A single tyrosine, the only aromatic residue at the site, sits among helices and acidic loops on SecB, a protein-export chaperone from a Rhodospirillaceae bacterium. The binder is a nanobody, numbered sequentially along its chain. All structures and binding effects here are predicted by computation, not measured in a laboratory.

Target: MADTTQEGIDGEAKEDQTLLSTPPIDITHQYIKDLSFENPQSPQFIVEADATPQISIQVNANAAPLGDRRFEVILFLIARAEHEGQAVFIAELQYGAHVIVGDVEDEVVQPLLFIETPRLLFPFARQILSNVVREGGFPPLLMAPVDFLDMYAQGISVAQDEDENKQIDGC

Starting nanobody: QVQLQESGGGLVQAGGSLRLSCAASGSINNMQVVGWYRQAPGKQREFVAISFLEYTSLAGSVKGRFTISRDNAKNTVYLQMNSLEPEDTAVYYCNVIYNNTEYWGQGTQVTVSA

Predicted structure:
């Protein structure tokens, strides 16, 4: 009687709540998919600590479907340091996550994977990359905040602006 | 397929306010990226504001003066424009990004007189 329902409550009745309590995304696992660091001018550049290399940062995200509303999202971070046209260090991180998307329309899945998921992963990925650079013998890597909403929208708007630019240029 | 219709444009004196509305034909919610863009005569279309979940991003030239909002129950996106300047004169376009595709309204004219 109540025992059947009560057994469900301890484990299975709370499973009735999976759809009611499920957020739009659920990041179940996070992991380093790939990490590399190159220090091609060691030890000379390291011992010459007064030189300040120019740092460039690239940020990208990728998502691969795994079926059943499951995805692997990879946040890709690349930090390159250059001095006088030569690489001082190169750090590359692919930071991965297993993501379950909640009961939402298929048409809104991409913003969840390319805006919300990278935003949640970025603090962890940033710290990993910063630690690798520090272990490479360089000062702490300072990364500017990333607005993944703006980045996503700009990627689509660039395609539209190219069409408008062709019309304007044709004038 | 999303159809968008802007309204609320018009002529206003500098320092005034307008609220633009964008009615969507389909259901919208916080998980769709919604936004406003504008194009002045002889200029390229430029970004004004976008919103997703609780996040917003505004062009630097309109920060502190413009606010994007939405009412999902009415399937409507708003742009509140305060402290308008003549440089804000443009056709304003509502957009929704849906399945990695932009959908645009036909635009509404905003004219700010000195």
């Amino acid at each position: 009687m109540a025992d059947t329902t009560q057994e469900g409550i301890d484990g299975e009745a709370k499973e009735d709540q999976t759809l009611l309590s499920t957020p739009p995304i659920d990041i179940t696992h996070q992991y380093i998919k790939d990490l590399s660091f190159e220090n091609p001018q060691s030890p000379q550049f390291i011992v010459e600590a007064d030189a300040t290399p120019q740092i460039s940062i690239q940020v990208n995200a990728n998502a691969a479907p795994l079926g059943d509303r499951r995805f692997e999202v990879i946040l890709f971070l690349i930090a390159r340091a250059e001095h006088e046209g030569q690489a001082v260090f190169i750090a590359e991180l692919q930071y991965g996550a297993h993501v379950i998307v909640g009961d939402v329309e298929d048409e809104v899945v991409q913003p969840l994977l390319f805006i919300e998921t990278p935003r949640l992963l970025f603090p962890f990925a940033r710290q990993i990359l910063s630690n690798v650079v520090r272990e490479g013998g360089f000062p702490p890597l300072l990364m500017a905040p990333v607005d993944f909403l703006d980045m996503y929208a700009q990627g689509i708007s660039v395609a539209q602006d190219e069409d408008e630019n062709k019309q304007i240029d044709g004038c | 397929q999303v159809q968008l219709q802007e309204s609320g444009g018009g002529l206003v004196q500098a320092g005034g306010s307008l609220r633009l509305s964008c009615a969507a034909s389909g259901s919208i919610n916080n998980m769709q990226v919604v936004g406003w863009y504008r194009q002045a005569p002889g200029k390229q279309r430029e970004f004004v504001a976008i919103s997703f979940l609780e996040y917003t991003s505004l062009a630097g030239s309109v920060k502190g003066r413009f606010t994007i909002s939405r009412d999902n129950a009415k399937n409507t996106v708003y742009l509140q424009m305060n402290s308008l300047e003549p440089e804000d004169t443009a056709v304003y376009y509502c957009n929704v990004i849906y399945n990695n595709t932009e959908y645009w309204g036909q635009g509404t004219q905003v004219t700010v007189s000195a």

Each variant is built on, and compared with, the baseline: the best design so far. Edited positions always belong to the nanobody.

Q: In CDR2, Y55 hydrogen-bonds to SecB's E116 and rests against R119. In CDR3, N100 touches target Q110 and hydrogen-bonds to Y152. What does Y55L/N100D do?

A: Computed binding holds about level, and the baseline stays. L55 still meets R119 and D100 still meets Q110, but both hydrogen bonds disappear. Either those bonds matter little or the edits offset each other.

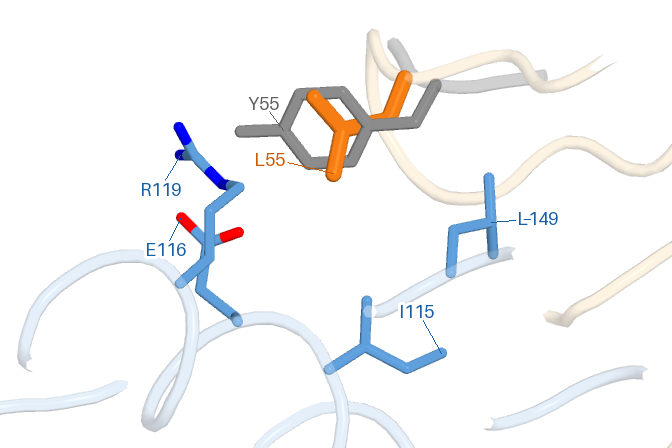
Y55L near target E116 and R119, with the old side chain gray, the new one orange and target residues blue. Dashes in these pictures mark polar contacts in a single prediction; the discussion ignores those that don't recur across predictions.

Q: Y98 in CDR3 lies against the target's loop residue E107. How does Y98I fare?

A: It is expected to hurt and is dropped. The variant has no reliable pose, so its contacts are unknown. A flat ring may suit this loop better than a branched side chain.

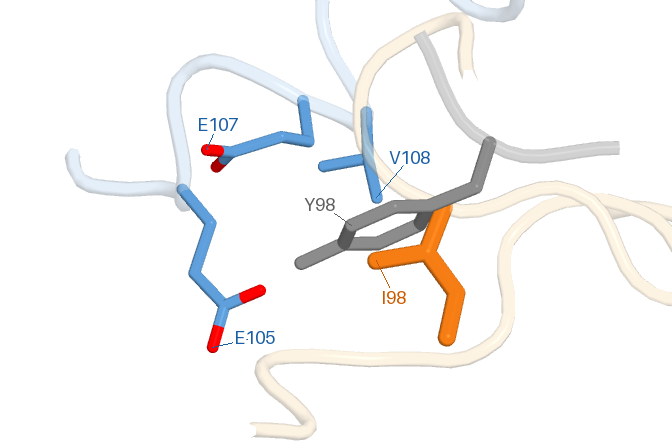
Y98I overlaid on the earlier pose, beside target E105, E107 and V108.

Q: Y55 still faces target E116 and R119. What about Y55R?

A: Computed binding goes up, and this becomes the baseline. R55 forms a salt bridge with E116, which probably outweighs lying against the like-charged R119. Nanobody S57 gains contact with target L149 and D150, while N99 loses its backbone hydrogen bond to E107.

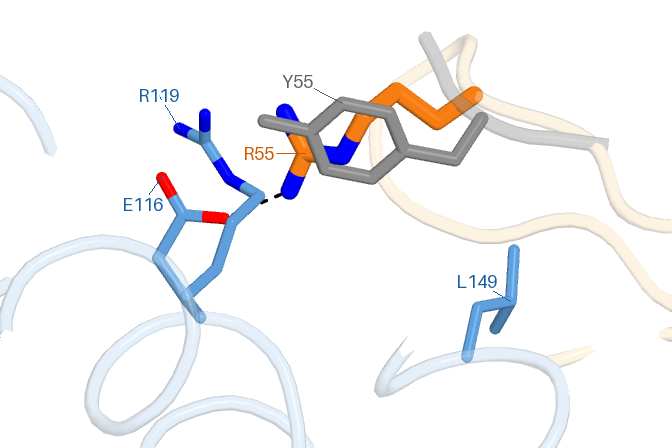
Y55R with target E116, R119 and L149.

Q: S57 in CDR2 hydrogen-bonds to target D147 and touches L149 and D150. What follows from S57Y?

A: Computed binding falls sharply, so serine stays. No dependable pose emerges. A spot that fits a small hydroxyl side chain plausibly has no room for a ring.

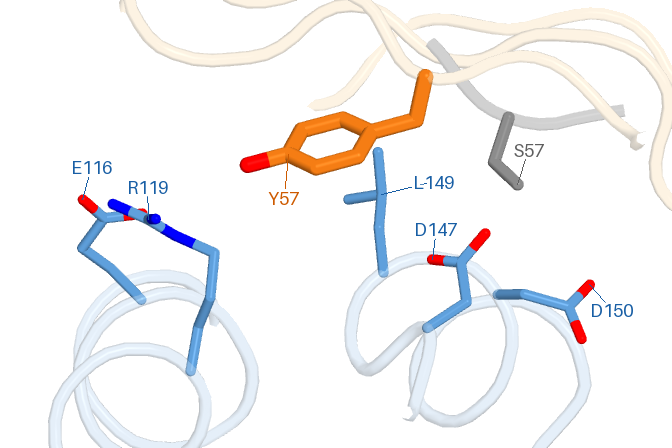
S57Y near target D147, L149 and D150.

Q: E102 in CDR3 hydrogen-bonds to target Q160 in this baseline. What is the effect of E102F?

A: Predicted binding hardly moves, and the edit is not kept. F102 leans on target I156 instead, apparently trading a polar contact for a nonpolar one of similar worth.

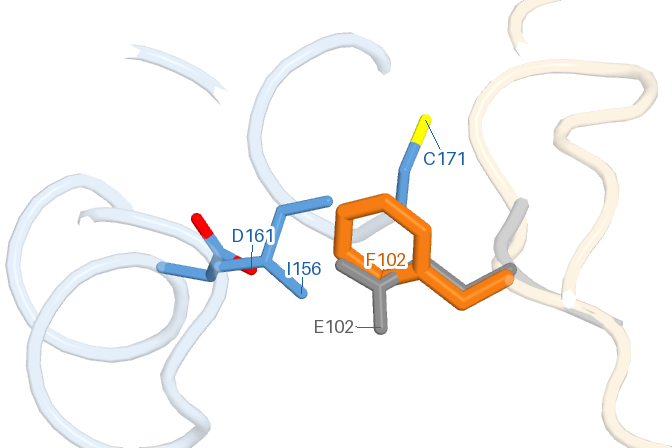
E102F near target I156 and D161, with the old binder overlaid on the new pose.

Q: M31 in CDR1 nestles against target P24, V108 and L112, while T56 in CDR2 grazes L149. How does M31E/T56M compare?

A: The pair is expected to hurt and is set aside. E31 keeps only V108, M56 still just brushes L149, and nanobody E102 picks up I156. A charge on a hydrophobic patch is the likelier cause, though neither edit is tested alone.

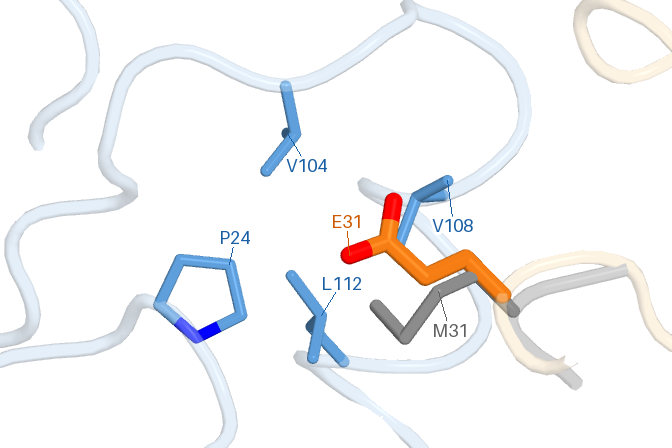
M31E with target P24, V104, V108 and L112.

Q: N100 now only skims target D106, E107 and Q110. What does N100D do by itself?

A: It is expected to help and joins the baseline. D100 settles against Q110, though the contacts do not explain why an acid suits this acidic neighborhood. The same edit brought no net gain alongside Y55L, so context seems to matter.

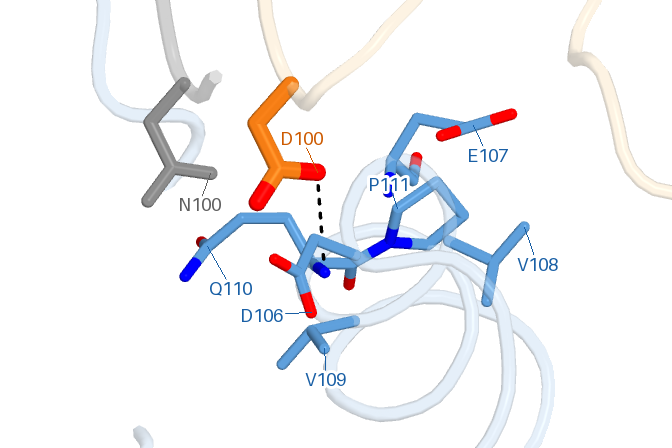
N100D beside the target stretch from D106 to P111.

Q: Neither N30 in CDR1 nor E54 in CDR2 has a consistent target contact. What comes of N30V/E54L?

A: Computed binding goes down, and both edits are discarded. V30 reaches target D16, L19 and L20, and L54 reaches L20. Nanobody M31 and L53 also meet this N-terminal stretch, and R45 meets Q160. The added contacts do not account for the loss, although the stretch may be flexible and costly to pin down.

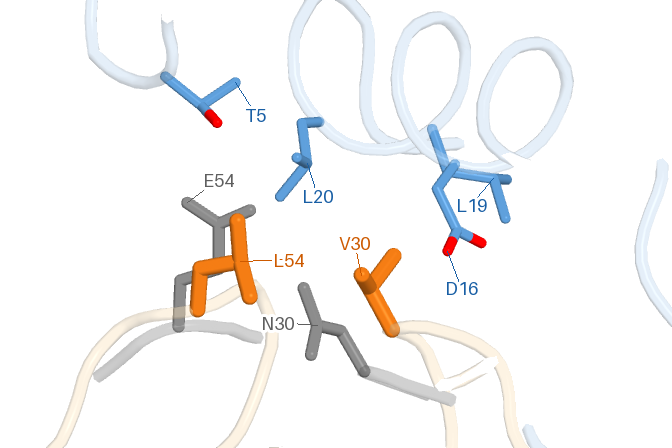
N30V/E54L with target D16, L19 and L20.

Q: N30 has no regular partner, and Y98 now touches target E107 only lightly. What happens with N30M/Y98E?

A: The pair is expected to hurt badly and is not adopted. M30 merely grazes target L20, while E98 brings its negative charge up against E107. Repulsion is a reasonable suspect, but N30M may contribute, and the uncharged Y98I also lowered predicted binding.

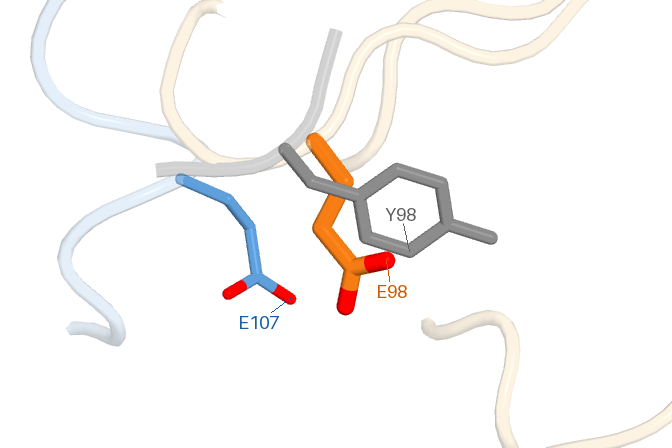
Y98E next to target E107.

Q: M31 contacts target P24 and V108, and F52 in CDR2 covers P111, L112 and I115. How does M31L/F52I perform?

A: Computed binding drops steeply, leaving the baseline as it is. No trustworthy pose is found. Both replacements are hydrophobic, which suggests that shape matters here, but the loss cannot be assigned to either.

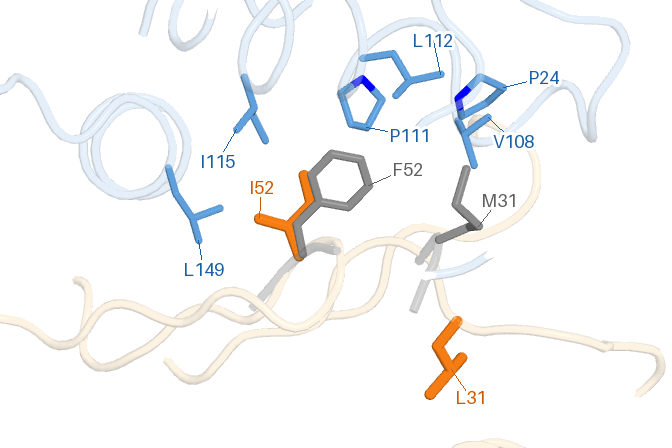
M31L/F52I overlaid on the earlier pose, with target P24, V108, P111, L112 and I115.

Q: I97 in CDR3 sits against target I156. What does I97W bring?

A: A large fall in computed binding, so isoleucine remains. W97 only brushes target E107, Q110 and Y152, and framework residues Y37 and W104 lose their hold on I156. The bulky indole probably pushes the nanobody off this helix.

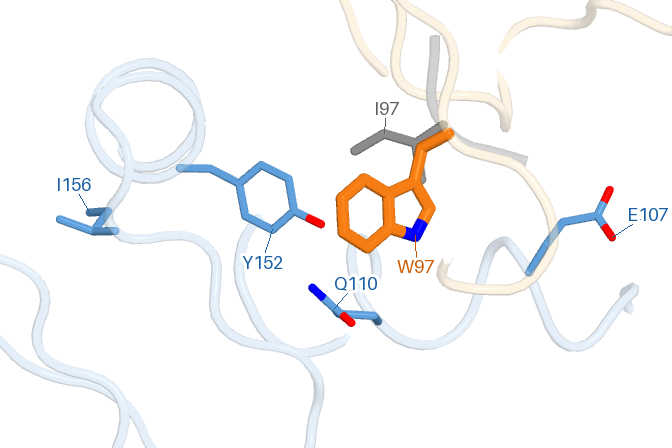
I97W among target E107, Q110, Y152 and I156.

Q: I50 in CDR2 rests on target L149 and A153. Where does I50S lead?

A: It is expected to hurt a great deal and is rejected. S50 retains only L149, and the pose shifts. Nanobody Y37, F47 and S57 lose I156, A153 and D150 respectively, while V33, I97 and D100 gain L149, A153 and Y152. Serine seems too small and polar to fill this hydrophobic spot.

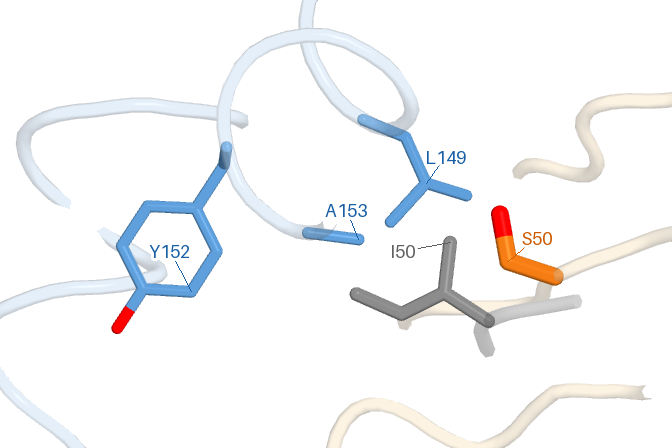
I50S with target L149, Y152 and A153.

Q: In CDR3, N99 touches target E107, and E102 now touches I156 and K166. What is the result of N99M/E102Q?

A: Computed binding rises, and both edits enter the baseline. M99 restores the backbone-to-backbone hydrogen bond with E107, Q102 keeps I156, and framework R45 gains Q160. A better-seated loop or one less negative charge near an acidic target could be responsible, but the edits are not separated.

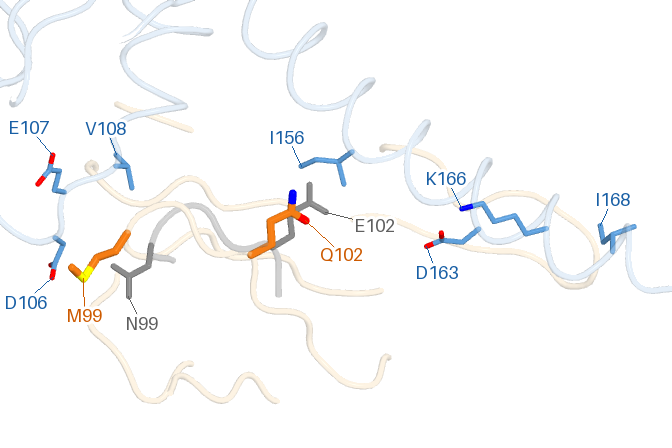
N99M/E102Q with target E107, I156 and K166.

Q: Q32 in CDR1 makes no lasting contact with the target. How does Q32Y turn out?

A: Computed binding goes far down, so glutamine stays. Y32 presses on target E105, E107 and V108, and the pose moves. Nanobody N30, I97 and Y98 gain E105, I156 and E107 respectively, but L53 leaves E116 and D100 leaves Q110. The ring appears to win its contacts by displacing a better arrangement.

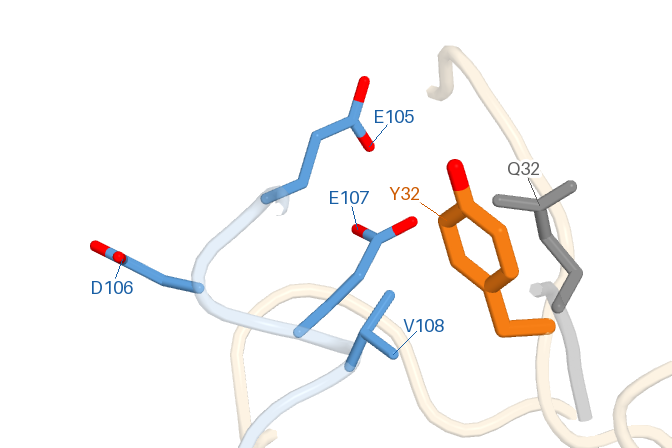
Q32Y beside the target loop from E105 to V108.

Q: In the current baseline, I97 lies against target Y152. What does I97W do in this setting?

A: It is again expected to hurt severely and is left out. This time no pose can be assigned with confidence. Similar losses on two backgrounds suggest too little room for tryptophan.

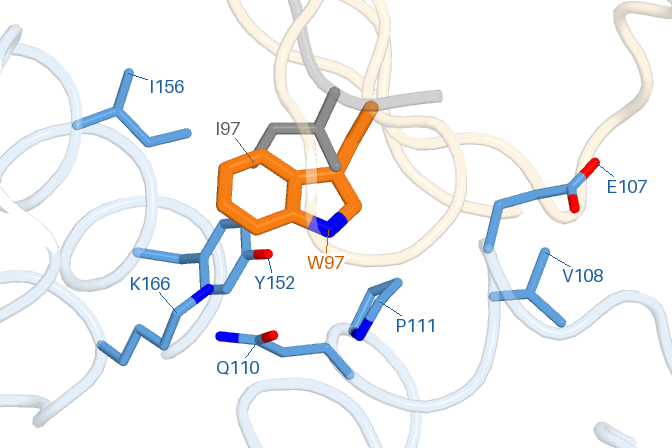
I97W with target residues including Q110, Y152 and I156.

The best design overall carries Y55R/N99M/N100D/E102Q. Its predicted binding is far better than the starting nanobody's, and its modelled interface is moderately confident.

Final nanobody: QVQLQESGGGLVQAGGSLRLSCAASGSINNMQVVGWYRQAPGKQREFVAISFLERTSLAGSVKGRFTISRDNAKNTVYLQMNSLEPEDTAVYYCNVIYMDTQYWGQGTQVTVSA

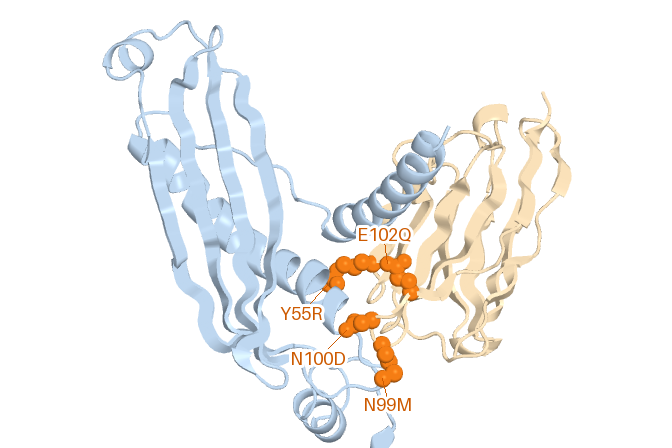
The final complex, with the target pale blue, the binder pale orange and the changed side chains as orange spheres.

The predictions favor a binder that covers SecB's hydrophobic patches with closely fitting side chains. These are I50 on target L149 and A153, I97 on Y152, F52 on P111, L112 and I115, and M31 on P24 and V108, though the last two are tested only in paired edits. Framework Y37, F47 and W104 extend the cover over target A153 and I156.

Around that core, the predictions favor arginine at nanobody position 55 to pair with target E116, a small serine at 57 for D147, aspartate at 100 against Q110, and tyrosine at 98. Methionine at 99, whose backbone bonds to target E107, is favored together with glutamine at 102, a position that also tolerates phenylalanine.

They disfavor large rings at nanobody positions 32, 57 and 97, and a small polar residue at 50. Less certainly, they disfavor acids at 31 and 98, and hydrophobic edits that reach for the target's N-terminal stretch.